# Designing a minibinder against a bacterial DUF4286 protein

The target is a bacterial protein of the DUF4286 family.

Target sequence: MAQKGRGIFMVYVDIDAQHVQEFNEWYNKEHLPELLSVPGILSAARYEAVKGGPKYLACYELESVAVMQTPAFTSRPRTPWGQKVSPSVIGKNLTRIVGEQIYPDGVEMPDRGMAPVLQIGRMSVPAEVDAEWNAWYSGEYVPGYRKVPGVIYARRYRVLEGTSGYSTVYEFASTAVPESPEWKEQQEHSSPNSPRMRQAMTHAPGSAGVYVRVNS

Starting binder, 72 residues: SEIEEYKEAAKIIKHALDNYEEDSDELKEMKKVYKKMRKLLKKPNITEEDLEEIKEYKDVTEDYIDRTIDNV

In silico complex, binder last:
Amino acid sequence: MAQKGRGIFMVYVDIDAQHVQEFNEWYNKEHLPELLSVPGILSAARYEAVKGGPKYLACYELESVAVMQTPAFTSRPRTPWGQKVSPSVIGKNLTRIVGEQIYPDGVEMPDRGMAPVLQIGRMSVPAEVDAEWNAWYSGEYVPGYRKVPGVIYARRYRVLEGTSGYSTVYEFASTAVPESPEWKEQQEHSSPNSPRMRQAMTHAPGSAGVYVRVNS
Amino acid sequence: SEIEEYKEAAKIIKHALDNYEEDSDELKEMKKVYKKMRKLLKKPNITEEDLEEIKEYKDVTEDYIDRTIDNV
């Protein structure tokens, strides 16, 4: 049963064209099933970037970030197939993100998996404005974007492992949403503070990315 | 054969470290450890003491890779 968790595990990677077919076959036939057998990995989805990058994304809903420290996760043996085509062997720009949800801050999790289209920001902010920036992002910026037609859900994460300090994951009904005037308008007009707060943060390379689900 | 095995391991280690993105002092240190391993493997006469050091550097970098980069 697909469902959302309090943690997220995201693996981004670029794969050269000659490897893509076998990489996708391995991921779908062997790797995803292996990860989904780990207690506390609630669901998984694979995505391909239509904007930004890296090009391929595997996204896992975690019951909590503690899953990443369990023996079931950390002691998984590598298979002969994985030794040939895993992201660590053939990948470029491999980015591994473990995040703990900080928005919404409630305890209820929707009983559904991830949407077919995501926009994901990965960003950092200087320590001196961190508290103000986070209050703005959760209290003003995201609520503005959530009002845009076609936005299904939005979550923010504090990054515990990987690059950048924070990530925002928007769920969309279609790829038309981030191209809409209503979406684009939010950068400057979601609140009076948005121009200043946006200038304080730095995006990781390839952020923000727009990702379309490709596994089934 | 032992030297050739270490040279092959070094290629794999280099690829993993060069293509992994993380903001951490540990990744920076592992890249330095890899450079030490590579320097020893390029010597014209690799001593028994060199082989012990090479193995140590290989083990440290592979442990890091196993805990982080390969844990995908």

The target's site includes strand residues Phe9, Val11 and Arg96, helical His31, and the stretches Phe73 to Arg78 and Pro87 to Leu94. The binder meets it with helix 1, the following loop, the end of helix 3 and its tail.

All structures and outcomes here are computed, not measured. Substitutions always refer to the binder, and each step is compared with the running best, initially the starting design.

## Step 1

Does p.Asn19Val/p.Val72Glu enhance predicted affinity?

Result: No, it is greatly diminished in the prediction, and no reliable complex emerges. Binder Val72 lay against target Val11, Pro87 and Arg96, a partly nonpolar patch that may disfavor glutamate. Valine could also disturb binder Asn19's backbone pairing with target Asn93 and Leu94.

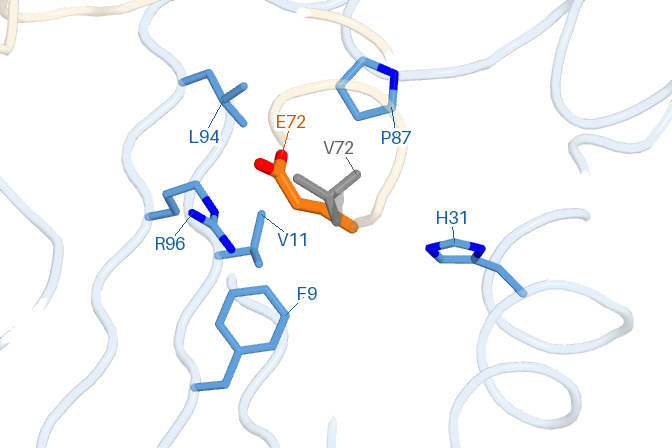
Around p.Val72Glu, the old side chain is gray, the new one orange, and target residues including Val11, Pro87 and Arg96 blue. The close-ups each come from a single predicted structure, whose polar contacts are dashed; the discussion ignores those that don't recur across predictions.

## Step 2

Would p.Ala16Leu/p.Glu21Ile/p.Asp23Leu/p.Asp70Glu hurt how this binder sticks?

Result: No, little effect is predicted, so the starting design stays. Binder Leu16 gains packing against target Ser88, while Leu23 lets go of target Thr163 and Glu70 loses the salt bridge to target Arg78, approaching the target's like-charged Glu34. Gains and losses may cancel.

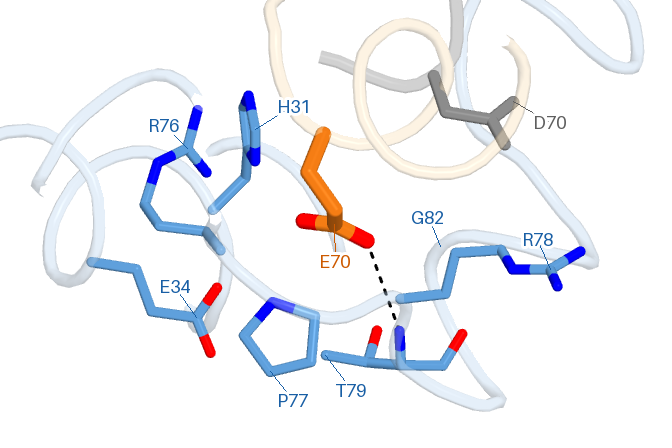
Target Glu34 and Arg78 appear with p.Asp70Glu, the old binder overlaid on the new pose.

## Step 3

What does p.His15Leu/p.Glu21Leu/p.Asp23Gln/p.Ile69Met do to binding?

Result: It severely impairs predicted binding, leaving the binder's placement uncertain. Leucine cannot reproduce binder His15's hydrogen bonds to the backbone of target Val89 and Gly91, although any of these substitutions could contribute.

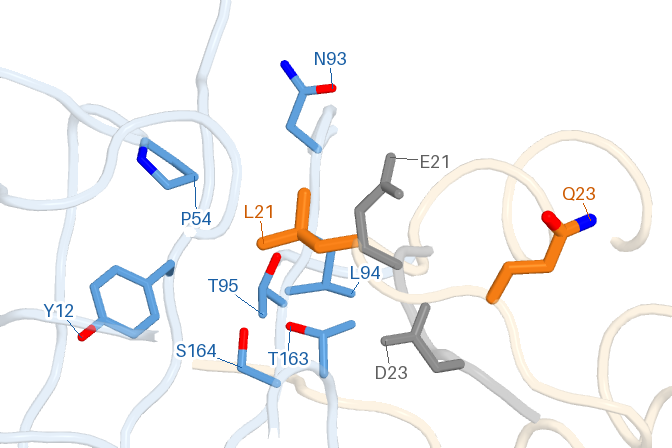
Overlaid on the earlier pose, p.Glu21Leu/p.Asp23Gln appears with target Asn93, Leu94 and Thr163.

## Step 4

Does p.Glu21Ala/p.Asp70Gly/p.Val72Gln show enhanced modelled affinity?

Result: No, it is predicted to be comparable and is not kept. Binder Gly70 gives up the salt bridge to target Arg78, while Gln72 shifts onto target Phe9 and Phe73 and hydrogen-bonds to target Arg76, perhaps compensating.

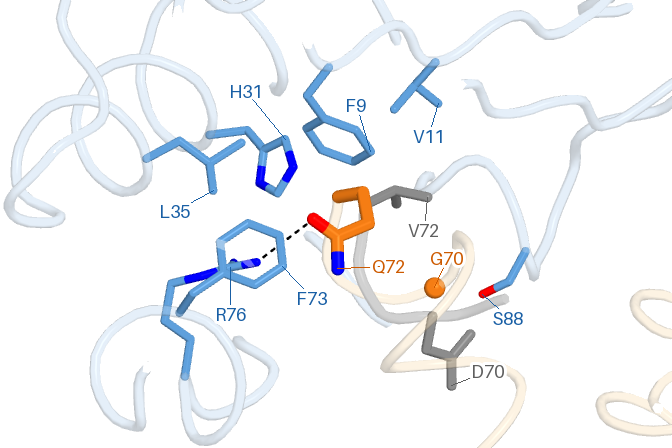
Target Phe9, Phe73, Arg76 and Ser88 are drawn with p.Asp70Gly/p.Val72Gln.

## Step 5

Would p.Ile69Glu/p.Asn71Thr weaken the binder's hold?

Result: Yes, it is predicted to hurt badly, with no dependable binding arrangement. Binder Ile69 rested on target Ser88, and binder Asn71 on target Phe73. Adding charge at one position or branching at the other may spoil that fit.

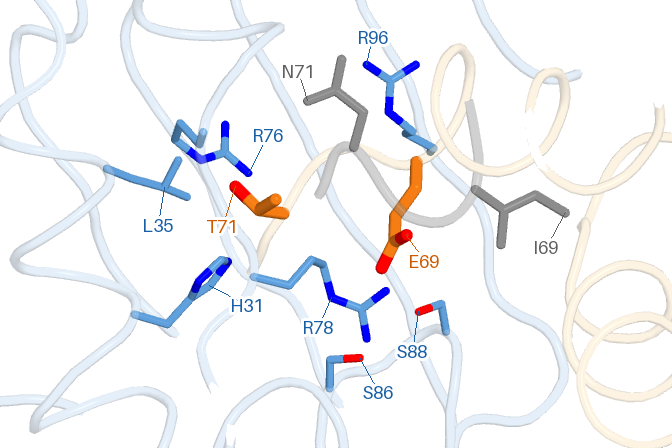
Overlaid on the earlier pose, p.Ile69Glu/p.Asn71Thr appears with target Arg76, Ser88 and Arg96.

## Step 6

How does p.Ala16Asn/p.Val72Trp affect binding?

Result: Predicted binding falls sharply, and the binder cannot be placed with confidence. Tryptophan may be too bulky for the space beside target Val11 and Pro87, though asparagine could also crowd target Ser88, which binder Ala16 only grazed.

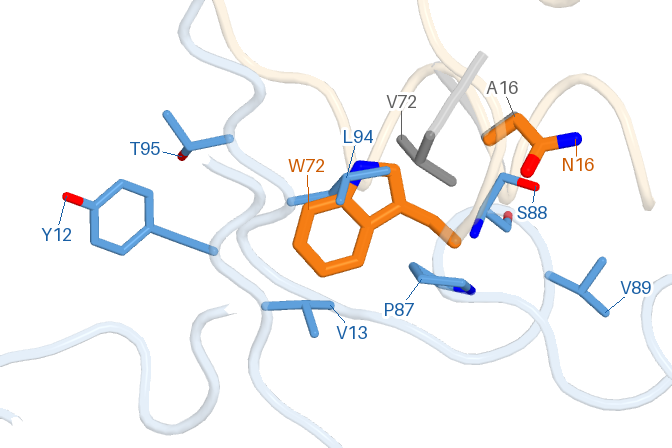
Target Pro87, Ser88 and Leu94 accompany p.Ala16Asn/p.Val72Trp, superimposed on the earlier pose.

## Step 7

Does p.Asp23Thr/p.Thr68Gly raise computed affinity?

Result: No, computed affinity drops steeply, without a trustworthy complex. Binder Asp23 contacted target Thr163, while binder Thr68 only brushed target Arg96. Glycine favors helices poorly, so it might loosen the end of helix 3.

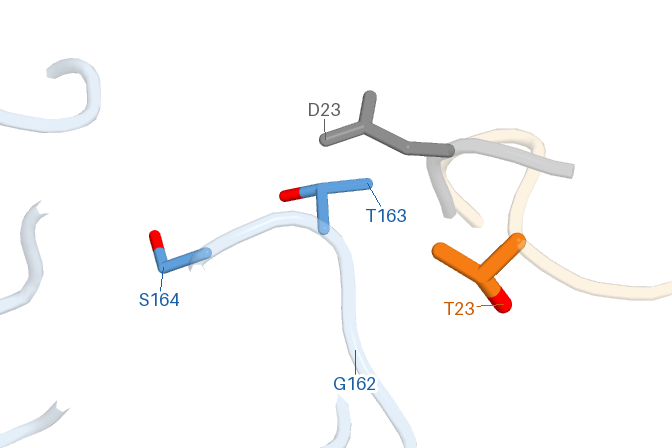
Target Gly162, Thr163 and Ser164 are shown with p.Asp23Thr.

## Step 8

Would p.Glu21Ile/p.Ile69Leu hurt binding?

Result: Yes, a large loss is predicted, and the docking becomes uncertain. Binder Ile21 was tolerated in step 2, so suspicion falls on Leu69, whose different branching may fit poorly against target Ser88.

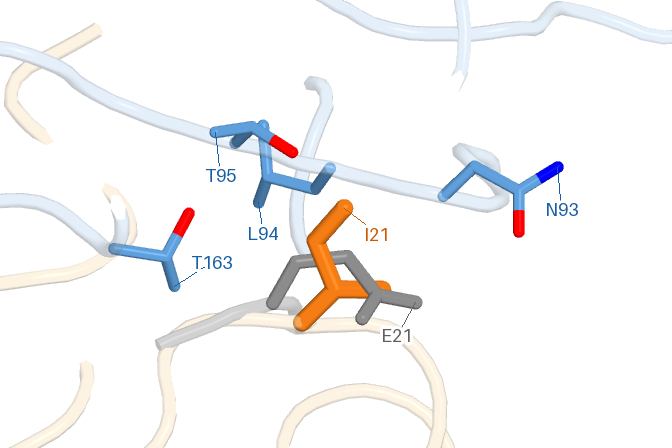
Target Asn93, Leu94 and Thr95 are shown with p.Glu21Ile.

## Step 9

What does p.Asp23Ile/p.Ile69Leu do to binding?

Result: It strongly impairs modelled binding, again leaving no convincing placement. Leu69's recurrence suggests that this binder position needs a particular shape as well as hydrophobicity, though the substitution is never tested alone.

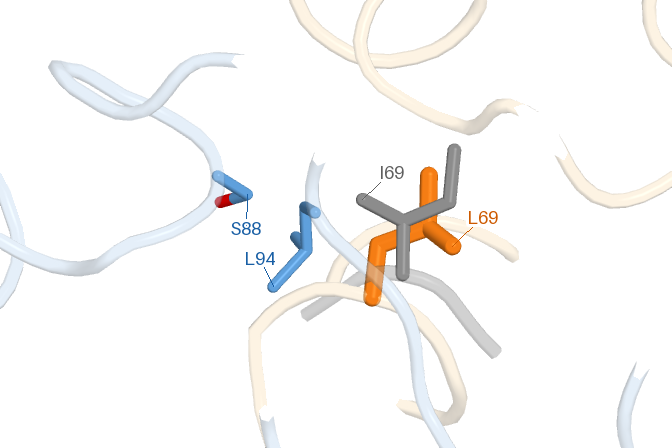
Target Ser88 and Leu94 appear with p.Ile69Leu.

## Step 10

Does p.His15Tyr/p.Glu21Ile enhance predicted affinity?

Result: Yes, predicted affinity is enhanced, and this becomes the running best. Binder Tyr15 covers target Ile90 as well as Val89 and hydrogen-bonds to the backbone of target Ile90 and Gly91. Its longer, hydroxyl-tipped side chain plausibly suits this mix of nonpolar surface and exposed backbone. Binder Ile21 preserves backbone pairing with target Leu94 and may share the credit.

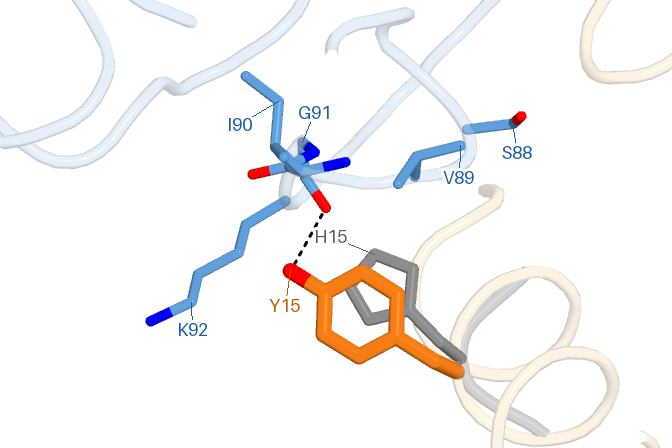
Target Val89, Ile90 and Gly91 are drawn with p.His15Tyr.

## Step 11

Would p.Ala9Asp/p.Asp66Glu/p.Thr68Val hurt how the binder sticks?

Result: No, it is actually predicted to help, and all three carry forward. The contacts do not explain why: binder Glu66 loses a salt bridge to target Arg78, Val68 loses a backbone hydrogen bond to target Arg96, and Asp9 makes no lasting contact.

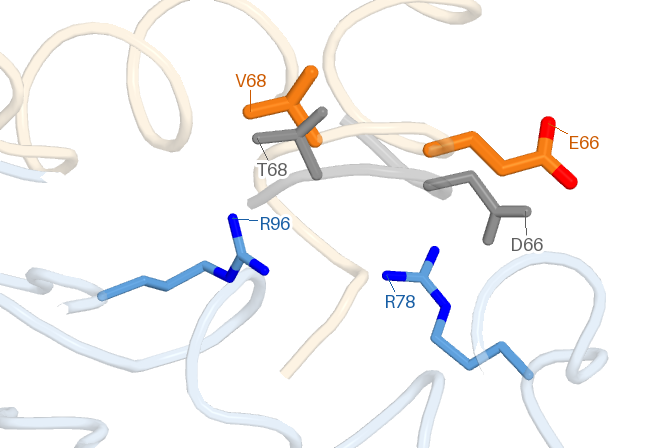
Target Arg78 and Arg96 accompany p.Asp66Glu/p.Thr68Val.

## Step 12

How does p.Glu22Asp/p.Val72Ile affect binding?

Result: It impairs predicted binding and is dropped. The shorter binder Asp22 largely withdraws from target Gly162, while binder Ile72 trades target Pro87 for Phe9 and Leu94. Either change could be responsible.

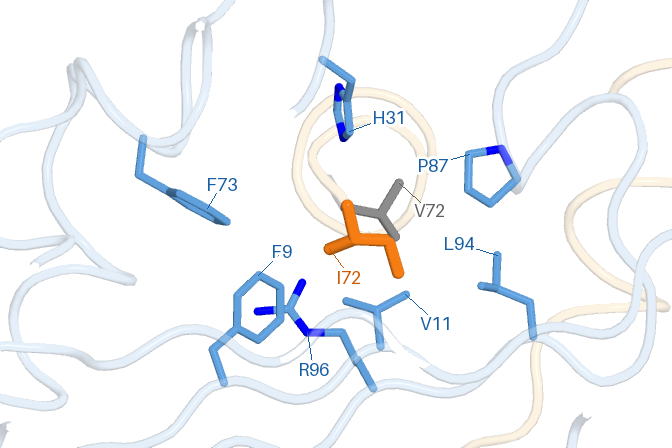
Target Phe9, Val11, His31 and Leu94 appear with p.Val72Ile.

## Step 13

Does p.Glu5Lys/p.Asp9Ala/p.Val72Ile raise modelled affinity?

Result: No, modelled affinity is comparable, so the running best stays. Binder Ile72 adds target Phe9 and Leu94 while keeping Pro87, and binder positions 5 and 9 remain off the interface. Isoleucine seems tolerated, which makes Asp22 the likelier liability in step 12.

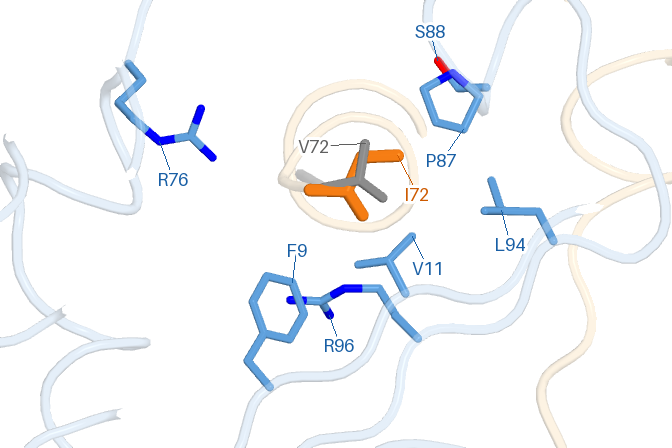
Target Phe9, Pro87 and Leu94 are drawn with p.Val72Ile.

## Step 14

Would p.Tyr20Phe/p.Glu22Asp/p.Leu27Phe/p.Val72Ile weaken the binder's hold?

Result: No, it is expected to help, and all four are kept. Only Phe20 and Phe27 distinguish this binder from the step 12 variant, so one or both apparently supply the gain. The contacts leave the reason open: binder Phe20 lies on target Leu94 and Arg96 as tyrosine did, and Phe27 has no persistent target contact.

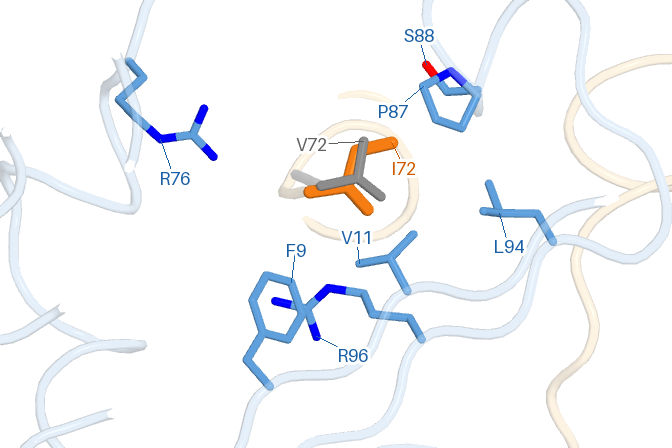
Target Val11, Pro87 and Arg96 are shown with p.Val72Ile.

## Step 15

What does p.Lys36Arg/p.Ile65Met do to binding?

Result: It enhances predicted binding and joins the running best. Neither position consistently touches the target, so the effect is presumably indirect. Elsewhere, binder Asp70 gains packing against target Arg78, and binder Asn71 switches its backbone hydrogen bond from target Arg96 to Arg76.

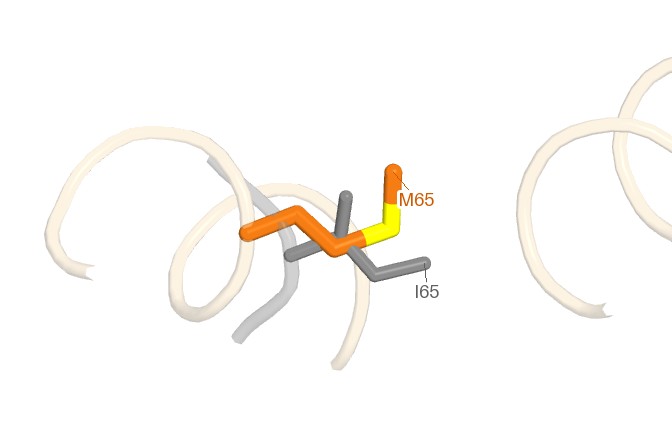
Here p.Ile65Met has no target residue near enough to draw.

## Step 16

Does p.Tyr15Leu/p.Ile21Ser/p.Val68Ala/p.Asn71Ser enhance computed affinity?

Result: No, computed affinity is greatly diminished, and the running best stays. Binder Leu15 disengages from target Val89 through Gly91, Ser21 loses packing against target Asn93 and Leu94, Ala68 scarcely reaches target Arg96, and Ser71 leaves target Phe73 and Thr74. The smaller side chains probably surrender more than new hydrogen bonds to the target can repay.

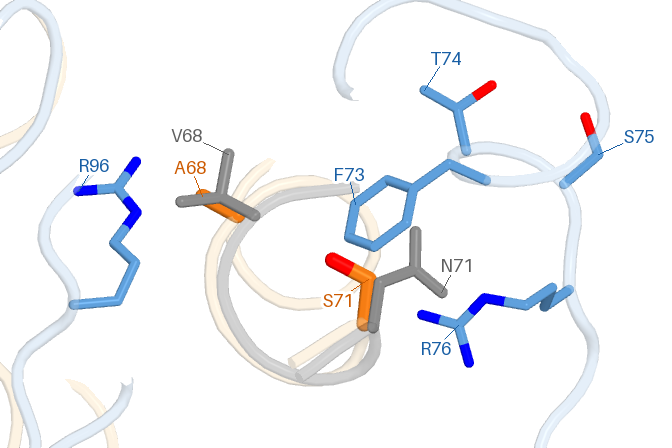
Target Phe73, Thr74, Arg76 and Arg96 accompany p.Val68Ala/p.Asn71Ser.

## The overall best

The step 15 design, carrying the substitutions of steps 10, 11, 14 and 15, is predicted to bind far better than the start.

Final sequence: SEIEEYKEDAKIIKYALDNFIDDSDEFKEMKKVYKRMRKLLKKPNITEEDLEEIKEYKDVTEDYMERVIDNI

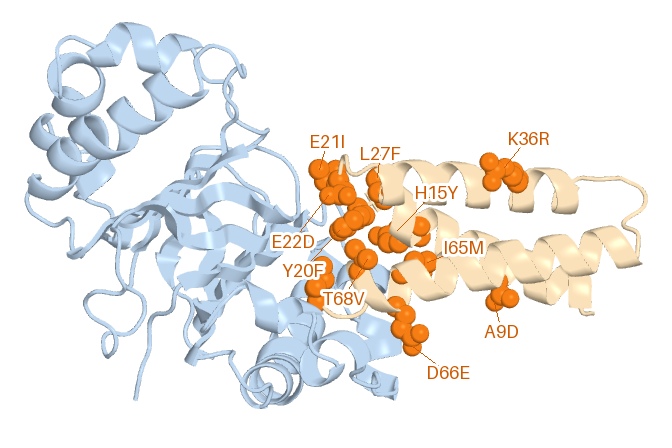
The final complex shows the target in pale blue and the binder in pale orange, with side chains changed from the start as orange spheres.

## What this target wants

The predictions favor a ring that can hydrogen-bond at binder position 15, with tyrosine spanning target Val89 to Gly91. Next, binder Asn19 and Ile21 pair backbone to backbone with the target loop around Leu94, while aromatic Phe20 and Ile21's branched side chain provide packing.

At the binder's other end, they favor Ile69 against target Ser88, a short acidic Asp70 bridging to target Arg78, and the amide of Asn71 beside target Phe73 and Thr74. Binder position 72 suits a medium-sized side chain near target Val11: valine or isoleucine, with glutamine tolerated in one combination.

The predictions argue against binder variants with leucine at 15, valine at 19, glycine at 68, replacements at 69 or 71, or glutamate or tryptophan at 72. Each came with other substitutions, so individual blame remains an inference.